# Side-chain changes in an antibody against a glutaredoxin domain

The starting design is an antibody Fv, a pair of heavy and light variable domains, and modelling cannot say with confidence how it sits on its target, a glutaredoxin domain-containing protein. All the structures and shifts in binding described here come from computation, not experiment.

Target sequence: MKAVVYSKDACPFCVKAINLLNEKNADIEIIKIGVDISKEDMVARIQEQAGVEVQTVPQIFLDEVYIGGFTDLDAYFDKEGALSIDLSDMTL

Starting design: VH: QVQLVQSGAEVKKPGSSVKVSCKASGYTFTLFLIHWVRQAPGQGLEWIGVINPRDGKTAYNQKFKGRATITADKSTSTAYMELSSLRSEDTAVYYCARTPAIKPNGNRLMNVWGQGTLVTVSS VL: QIQLTQSPSSLSASVGDRVTITCSASSSVDYIYWYQQKPGKAPKAWIYKTSKLESGVPSRFSGSGSGTDYTLTISSLQPEDFATYYCQQYYSGSWTFGGGTKVEIK

Structure prediction before any mutation:
């Protein structure tokens, strides 16, 4: 599983995200704001790839799928699949 | 490299069934929904249904409910679509395609498609 | 179930023309997605969430609309743009496609 994490220095949730991904044996690529790209370029890239506007770090992709921030990543690994689309619930 | 590779063309008699496979590679299979879409000769795209490979749940176009069965095998990263009680009107190219299966991703675009499988139904 | 009606079903145009195709939904939708298809090929993802261009799509393409009425516009038609374009929507576990608009050379 390949992970891409948009991060910055002094970011507690970024550390939590990277630690969780290491625990899951992901192949992690870290992209640092202000070092590897600008914040504006991160926002534009995520808007282009996932169709959402986000201003904060961390931002996480797994195998090119936008997951969200740390809270979303933590929910993704929940065995009950809270983050996964439930097709039986999409009858609204 | 992300790709969906489908099984080969099939020729079927009316009243029989066909099962088309769609093998995913280059990504985590359970992160995406797998759709089936068909296109009759000279006609438009028609959505058949979708599966979430993580839980095996499905949704179908009402037109195909009762005739179409979509399944997935996580161990082989392969989705299947079976269509029963075939008629000449079922002659079409059948495509598989993926969309993200993750709620925060609001994108409902089919961004990767299989090459298509021609199914010909003739007596 | 939401029906999508594309108009026109086909059109003939010359290189350099401005082309507009429409997609009308039977009831309000949040977003429309567009696909380009050339003969003998699978559809290609083209425009997502109404107005966002997929990677590699030329900037002469644009999408707009809201509610029930949506458009795809090509500002200056090029030879490689002759194809069939499909709109698509999502509602409550159901994906539907428009009937397609074929763009042909005049």
């Amino acid at each position: 599983m390949k992970a891409v994490v948009y991060s910055k220095d002094a970011c507690p949730f970024c550390v939590k995200a990277i630690n969780l991904l290491n625990e899951k044996n992901a192949d992690i690529e870290i992209i640092k704001i202000g070092v590897d790209i600008s914040k504006e370029d991160m926002v534009a890239r995520i808007q282009e790839q996932a169709g959402v506007e986000v201003q904060t770090v961390p931002q996480i992709f797994l195998d090119e799928v936008y997951i969200g921030g740390f809270t979303d990543l933590d929910a993704y690994f929940d065995k009950e699949g809270a983050l996964s689309i439930d097709l039986s619930d999409m009858t609204l | 490299q992300v790709q969906l590779v489908q099984s080969g063309a099939e020729v079927k008699k009316p009243g029989s069934s066909v099962k088309v496979s769609c093998k995913a590679s280059g990504y985590t299979f359970t992160l995406f929904l797998i759709h089936w879409v068909r296109q009759a000769p000279g006609q438009g795209l028609e959505w058949i249904g979708v599966i979430n490979p993580r839980d095996g749940k499905t949704a179908y176009n009402q037109k195909f409910k009762g005739r179409a069965t979509i399944t997935a095998d996580k161990s082989t990263s392969t989705a299947y679509m079976e269509l029963s009680s075939l008629r000449s009107e079922d002659t079409a190219v059948y495509y598989c395609a993926r969309t993200p299966a993750i709620k925060p991703n609001g994108n409902r675009l089919m961004n990767v498609w299989g090459q298509g499988t021609l199914v010909t139904v003739s007596s | 179930q939401i029906q999508l009606t594309q108009s026109p079903s086909s059109l003939s145009a010359s290189v350099g023309d401005r082309v507009t195709i429409t997609c009308s939904a039977s009831s309000s939708v949040d977003y429309i997605y567009w696909y380009q298809q050339k003969p003998g090929k699978a559809p290609k993802a083209w425009i997502y969430k109404t107005s966002k261009l997929e990677s590699g799509v030329p900037s002469r393409f644009s999408g707009s609309g809201s509610g029930t009425d949506y458009t795809l516009t090509i500002s200056s038609l090029q030879p490689e743009d002759f194809a069939t374009y499909y709109c698509q929507q999502y509602y409550s576990g159901s994906w539907t496609f428009g009937g397609g608009t074929k763009v042909e050379i005049k």

Residues are numbered sequentially along each chain, without a standard antibody scheme. Each design is compared with the parent sequence, meaning the best one so far.

## Heavy Arg98Asn

Heavy Arg98 lies at the base of the CDR-H3 loop, with no reliable target contacts. Does predicted binding go up, down, or stay flat with asparagine here?

Result: Down. The antibody's placement remains uncertain. Arginine in this position often supports the loop's shape, a job the shorter, neutral asparagine may do less well.

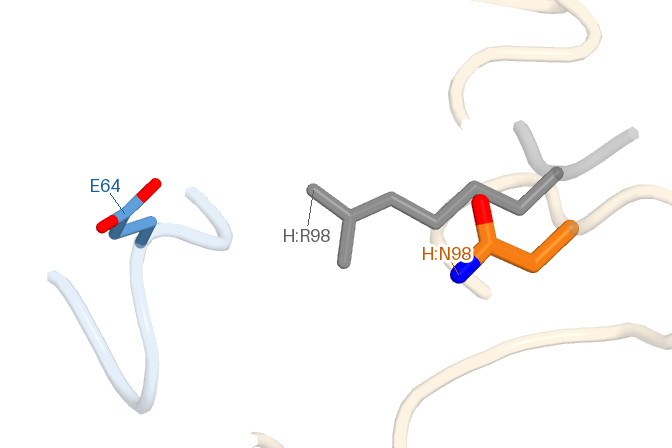
Heavy Arg98Asn near target Glu64, with the old side chain in gray, the new one in orange and the target in blue. Throughout, dashed lines are the polar contacts of just the one model drawn; a bond that most other predictions lack is treated as absent in the text.

## Heavy Arg54Ser

Heavy Arg54 is in CDR-H2, and its partners are likewise unclear. With a small, polar serine in its place, is the antibody expected to attach better?

Result: No, it is expected to attach less well. No dependable pose emerges, so contacts cannot explain the loss.

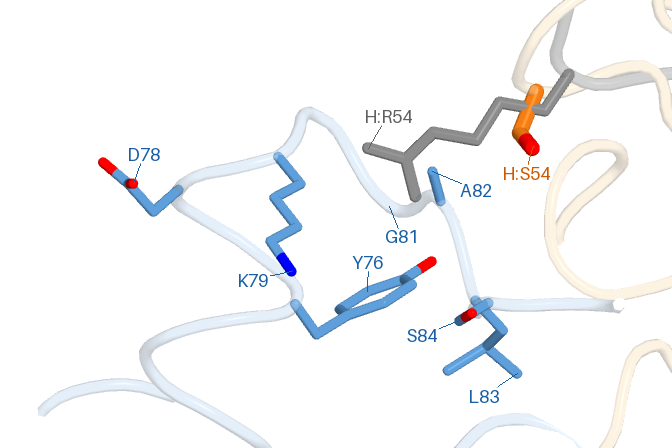
Heavy Arg54Ser, with target residues including Tyr76, Asp78 and Gly81.

## Heavy Thr28Phe

In CDR-H1, heavy Thr28 has no assignable partner, and this change makes it large and aromatic. Up, down, or flat: predicted binding with phenylalanine?

Result: Down. The pose is still unresolved. Either the added bulk or the missing hydroxyl could be responsible.

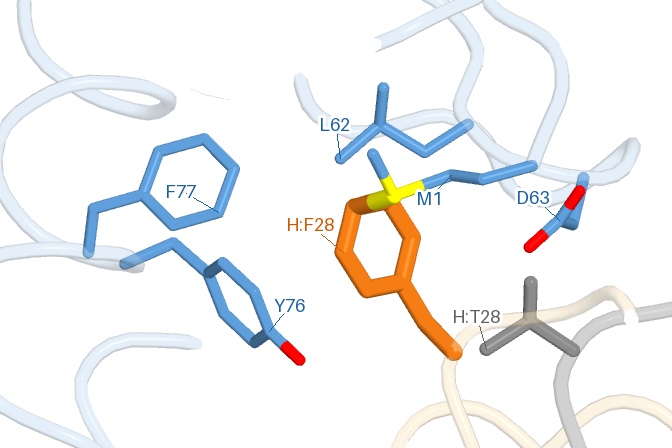
Heavy Thr28Phe, with target Met1, Leu62, Asp63, Tyr76 and Phe77.

## Heavy Thr28Ile

Isoleucine at the same position keeps threonine's branching but is larger and nonpolar. Which way does predicted binding move, if at all?

Result: Down. Again there is no trustworthy interface to inspect, though both replacements hint that extra hydrophobic bulk is unhelpful here.

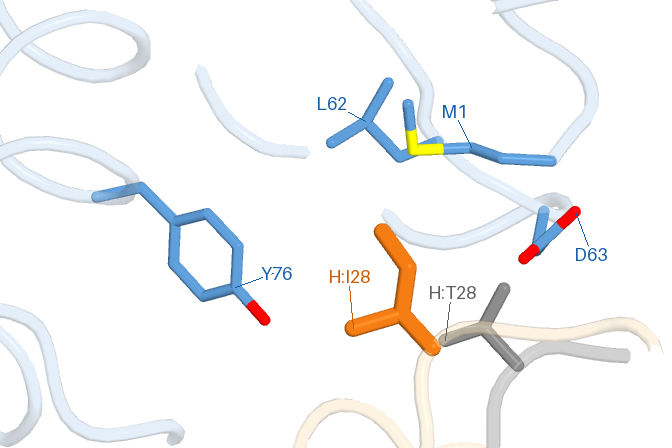
Heavy Thr28Ile, with target Met1, Leu62, Asp63 and Tyr76.

## Heavy Pro100Trp

Heavy Pro100, whose contacts are undetermined, restricts the backbone of CDR-H3. Does tryptophan make the modelled antibody attach better than before?

Result: No, it is modelled to attach less well. Its position stays in doubt. The loop may miss proline's stiffness or lack room for a large ring.

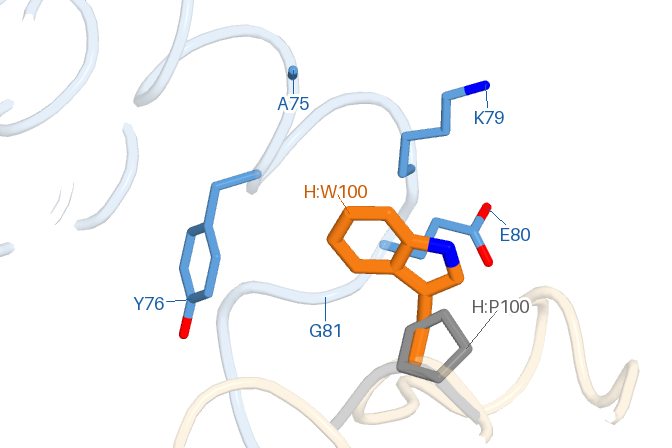
Heavy Pro100Trp, with the old binder laid onto the new pose near target Tyr76, Lys79 and Glu80.

## Heavy Arg54Asn

Heavy Arg54, still without a defined partner, now becomes a neutral amide. Up, down, or flat: computed binding with asparagine?

Result: Down. The docking remains ambiguous. Since serine also falls short, arginine's reach or positive charge probably matters.

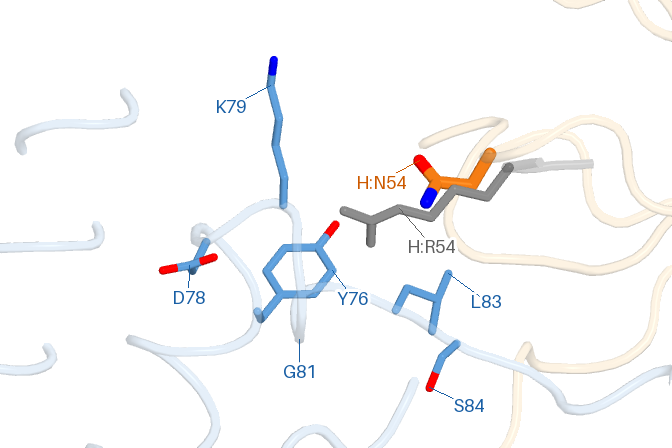
Heavy Arg54Asn, with target residues including Tyr76, Asp78 and Ser84.

## Heavy Leu31Val

Heavy Leu31 in CDR-H1 has no firm contacts either, and valine shortens it while keeping it hydrophobic. Is the predicted effect on binding up, down, or flat?

Result: Down. Leucine's length may be useful, but there is no settled pose to check that against. The starting design remains the parent sequence.

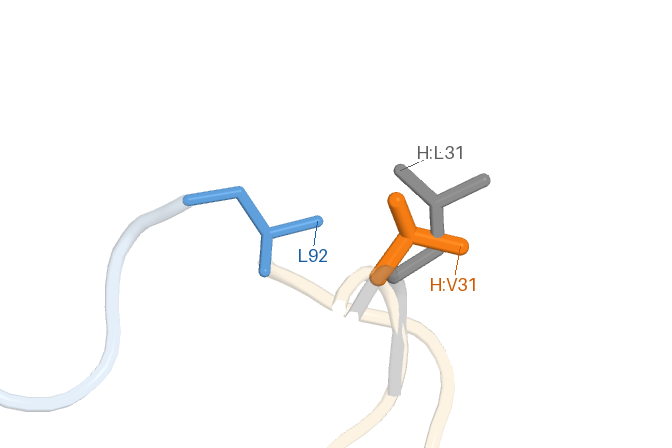
Heavy Leu31Val, with the old binder laid onto the new pose near target Leu92.

## Light Tyr48His

Light Tyr48 is a framework residue just before CDR-L2, with no reliable contacts. Is the antibody expected to attach better with histidine's smaller ring?

Result: Yes, it is expected to attach better, and this design becomes the parent sequence. A credible pose appears, in which light His48 grazes target Glu48 and Gln49. Such faint contact explains little, although a smaller polar ring may fit more easily beside these polar residues.

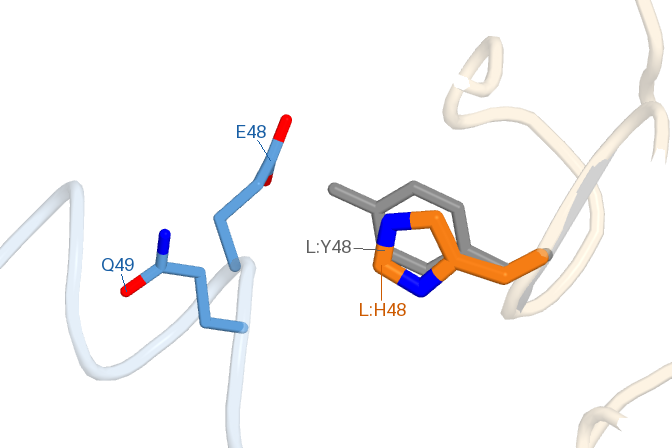
Light Tyr48His, with the old binder laid onto the new pose beside target Glu48 and Gln49.

## Light Lys49Leu

Next door in CDR-L2, light Lys49 hydrogen-bonds to the backbone of target Ala50. Up, down, or flat: predicted binding after a change to leucine?

Result: Up, by a wide margin, and the change joins light His48 in the parent sequence. Leucine rests against target Ala50 and Gly51. This small, uncharged patch plausibly suits a nonpolar side chain better than a charged one, which is costly to remove from water.

The heavy chain adjusts too. Its Lys57 meets target Ser88, its Ala101 backbone hydrogen-bonds to target Ser84, and its Lys103 bonds to the backbone of target Ala82, while its Pro100 loses contact with target Val65. Some of the gain may therefore come from how the whole antibody sits.

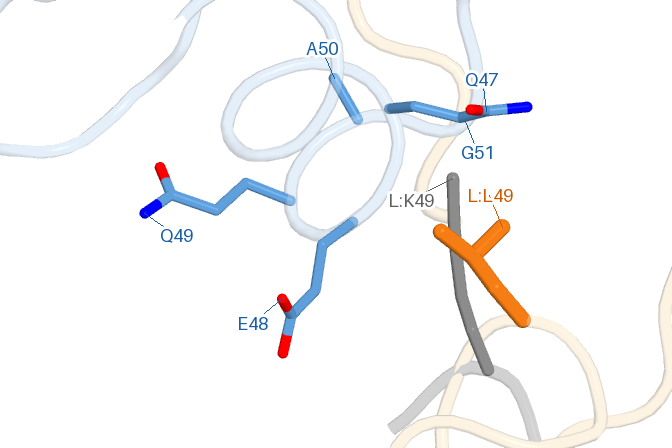
Light Lys49Leu, with the target stretch from Gln47 to Gly51.

## Heavy Thr28His

In the parent sequence, the side chain of heavy Thr28 hydrogen-bonds to target Asp63. Does histidine send predicted binding up, down, or leave it flat?

Result: Sharply down. Histidine lies against target Met1 and hydrogen-bonds to target Tyr76, but holds Asp63 only through its own backbone. Heavy Lys57 also loses its packing with target Ser88, and heavy Ala101 its backbone bond to target Ser84. The new contacts apparently cannot replace a well-placed hydroxyl.

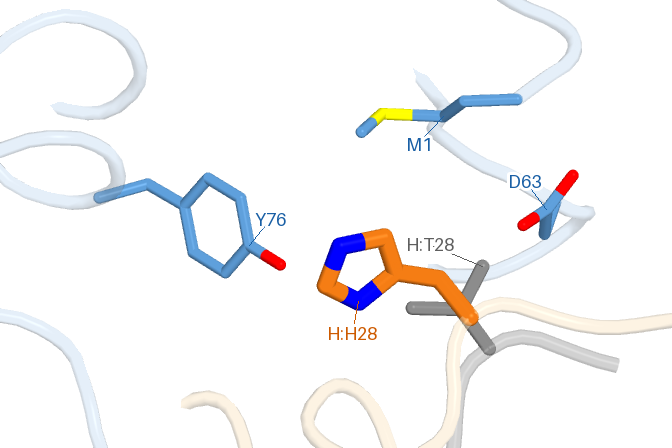
Heavy Thr28His, with target Met1, Asp63 and Tyr76.

## Heavy Thr28Ala

Alanine trims heavy Thr28, the partner of target Asp63, to a methyl group. Does the antibody attach better in the prediction?

Result: No, it is predicted to attach far less well. The pose becomes unreliable. Losing the bond to the target carboxylate is a likely cause, though alanine also changes size and shape.

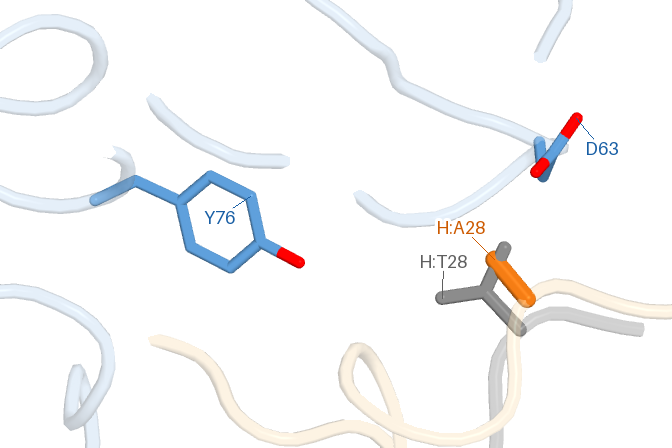
Heavy Thr28Ala, with target Asp63 and Tyr76.

## Heavy Thr28Val

Valine nearly matches the shape of heavy Thr28, with a methyl in place of the hydroxyl that bonds to target Asp63. Up, down, or flat: computed binding after this swap?

Result: Far down. Once more the antibody cannot be placed with confidence. With size and branching preserved, this is the clearest suggestion that the hydroxyl itself matters, which also fits the other replacements here.

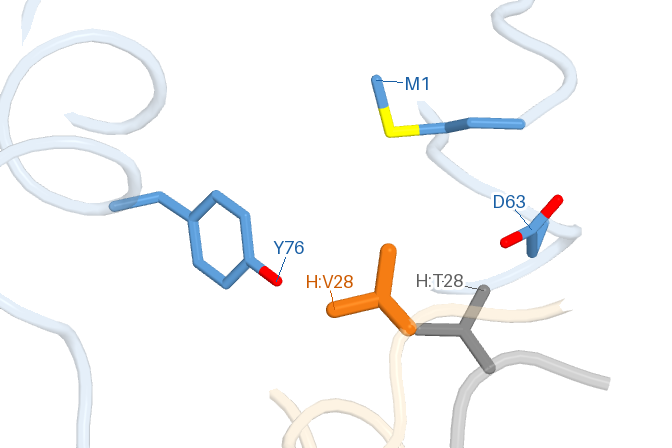
Heavy Thr28Val, with target Met1, Asp63 and Tyr76.

## Heavy Ile102Gly

Heavy Ile102 in CDR-H3 nestles among target Val65, Ile67, Tyr76 and Leu83. With glycine here, is predicted binding up, down, or flat?

Result: Steeply down. Glycine only skims target Val65, Tyr66 and Leu83. It probably leaves a hydrophobic patch uncovered and loosens the loop.

Elsewhere, heavy Thr30 gains a hydrogen bond to target Tyr76, and heavy Leu33 and Asn52 settle against target Ile85. However, heavy Val50 parts from target Leu87, and heavy Asn52 loses its bonds to target Ser84 and the Ile85 backbone.

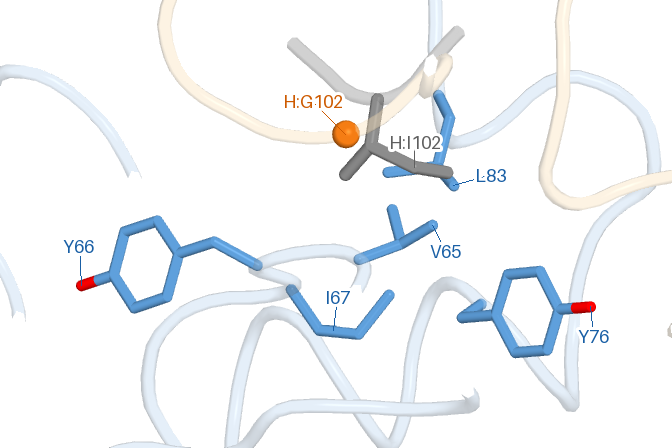
Heavy Ile102Gly, with target Val65, Tyr66, Ile67, Tyr76 and Leu83.

## Heavy Asn105Val

Further along CDR-H3, heavy Asn105 makes glancing contact with target Gln49, Ala50, Val65 and Tyr66. Is the antibody expected to attach better with valine?

Result: No, it is expected to attach much less well. Valine just brushes target Ala50. Heavy Pro100 regains target Val65, but heavy Pro104 leaves target Ile67. Hydrogen bonds also vanish between the backbones of heavy Gly106 and target Ala50, and between light Tyr31 and the target Gly51 backbone. A nonpolar side chain that branches close to the backbone may distort this part of the loop.

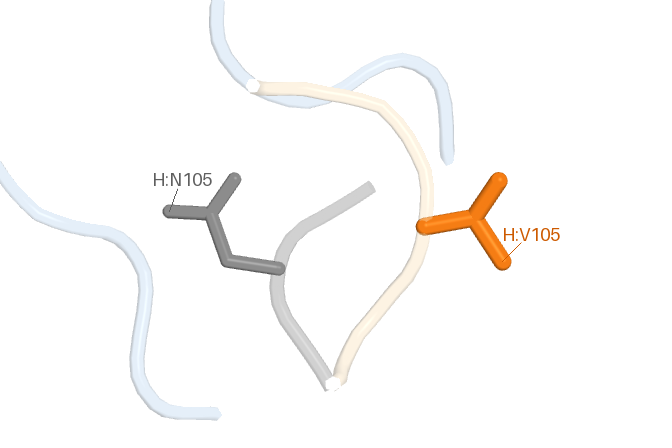
Heavy Asn105Val, with the old binder laid onto the new pose and no target residue near enough to draw.

## Heavy Asn105Asp

Aspartate keeps the shape of heavy Asn105 and puts a negative charge by the same lightly touched target residues. Up, down, or flat: predicted binding after this change?

Result: Up, and the change is kept. Aspartate fits against target Ala50, Val65 and Tyr66 and hydrogen-bonds to the Tyr66 backbone. Heavy Pro100 regains target Val65, while heavy Ala101 loses its backbone bond to target Ser84. A carboxylate is a good acceptor for a backbone NH, so it may anchor the loop without adding bulk.

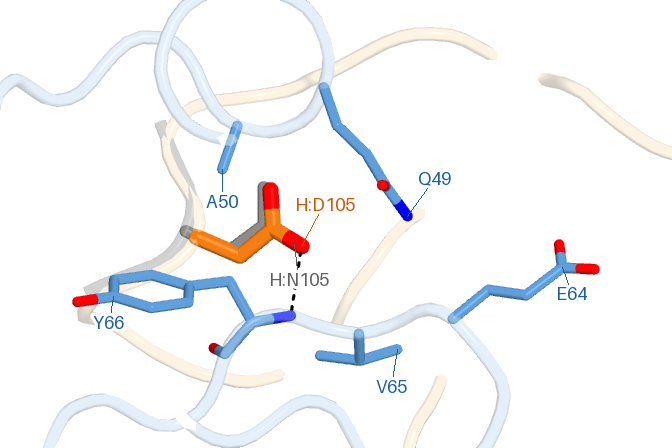
Heavy Asn105Asp, with target Gln49, Ala50, Glu64, Val65 and Tyr66.

## Light Tyr48His/Lys49Leu with heavy Asn105Asp

The best design carries these three changes. It has a confidently modelled interface and is predicted to bind far better than the start.

Final design: VH: QVQLVQSGAEVKKPGSSVKVSCKASGYTFTLFLIHWVRQAPGQGLEWIGVINPRDGKTAYNQKFKGRATITADKSTSTAYMELSSLRSEDTAVYYCARTPAIKPDGNRLMNVWGQGTLVTVSS VL: QIQLTQSPSSLSASVGDRVTITCSASSSVDYIYWYQQKPGKAPKAWIHLTSKLESGVPSRFSGSGSGTDYTLTISSLQPEDFATYYCQQYYSGSWTFGGGTKVEIK

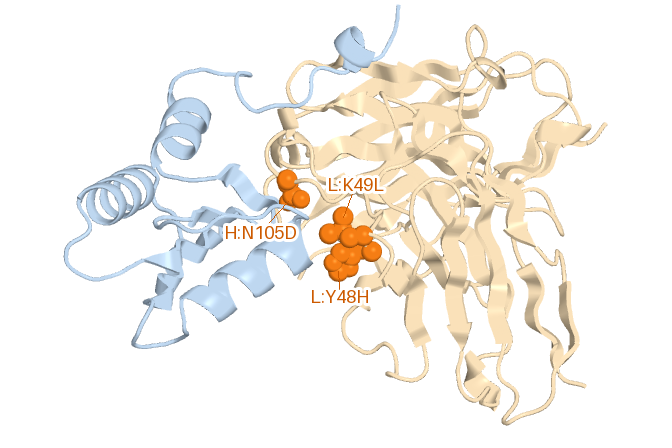
The final complex, with the target in pale blue, the binder in pale orange and the changed side chains as orange spheres.

## What this target wants from a binder

The predictions favor a CDR-H3 that covers the hydrophobic patch of target Val65, Ile67, Tyr76 and Leu83. Heavy Ile102 supplies the nonpolar bulk, flanked by Pro100 and Pro104. Around it, the backbones of heavy Ala101, Lys103 and Gly106 pair with those of target Ile85, Leu83 and Ala50, and the short, acidic heavy Asp105 bonds to the target Tyr66 backbone.

In CDR-H1, they favor threonine at heavy position 28 for target Asp63, and leucine at 31 against target Leu62, Asp63 and Tyr76. In CDR-H2, heavy Arg54 forms a salt bridge with target Glu80, which may explain the preference for a long, positive side chain. Heavy Lys57 pairs similarly with target Asp86, though no design tests it. On the light chain, the favored residues are histidine at 48, which ends up bonded to the target Glu48 backbone, and nonpolar leucine at 49, against target Gly51.

On the heavy chain, the predictions argue against replacing Thr28, shortening Leu31, stripping Ile102 of its side chain, or trading Arg54 or Arg98 for short neutral residues. They also disfavor tryptophan at position 100 and valine at 105: added hydrophobicity seems to help only where both the target surface and the loop can accommodate it.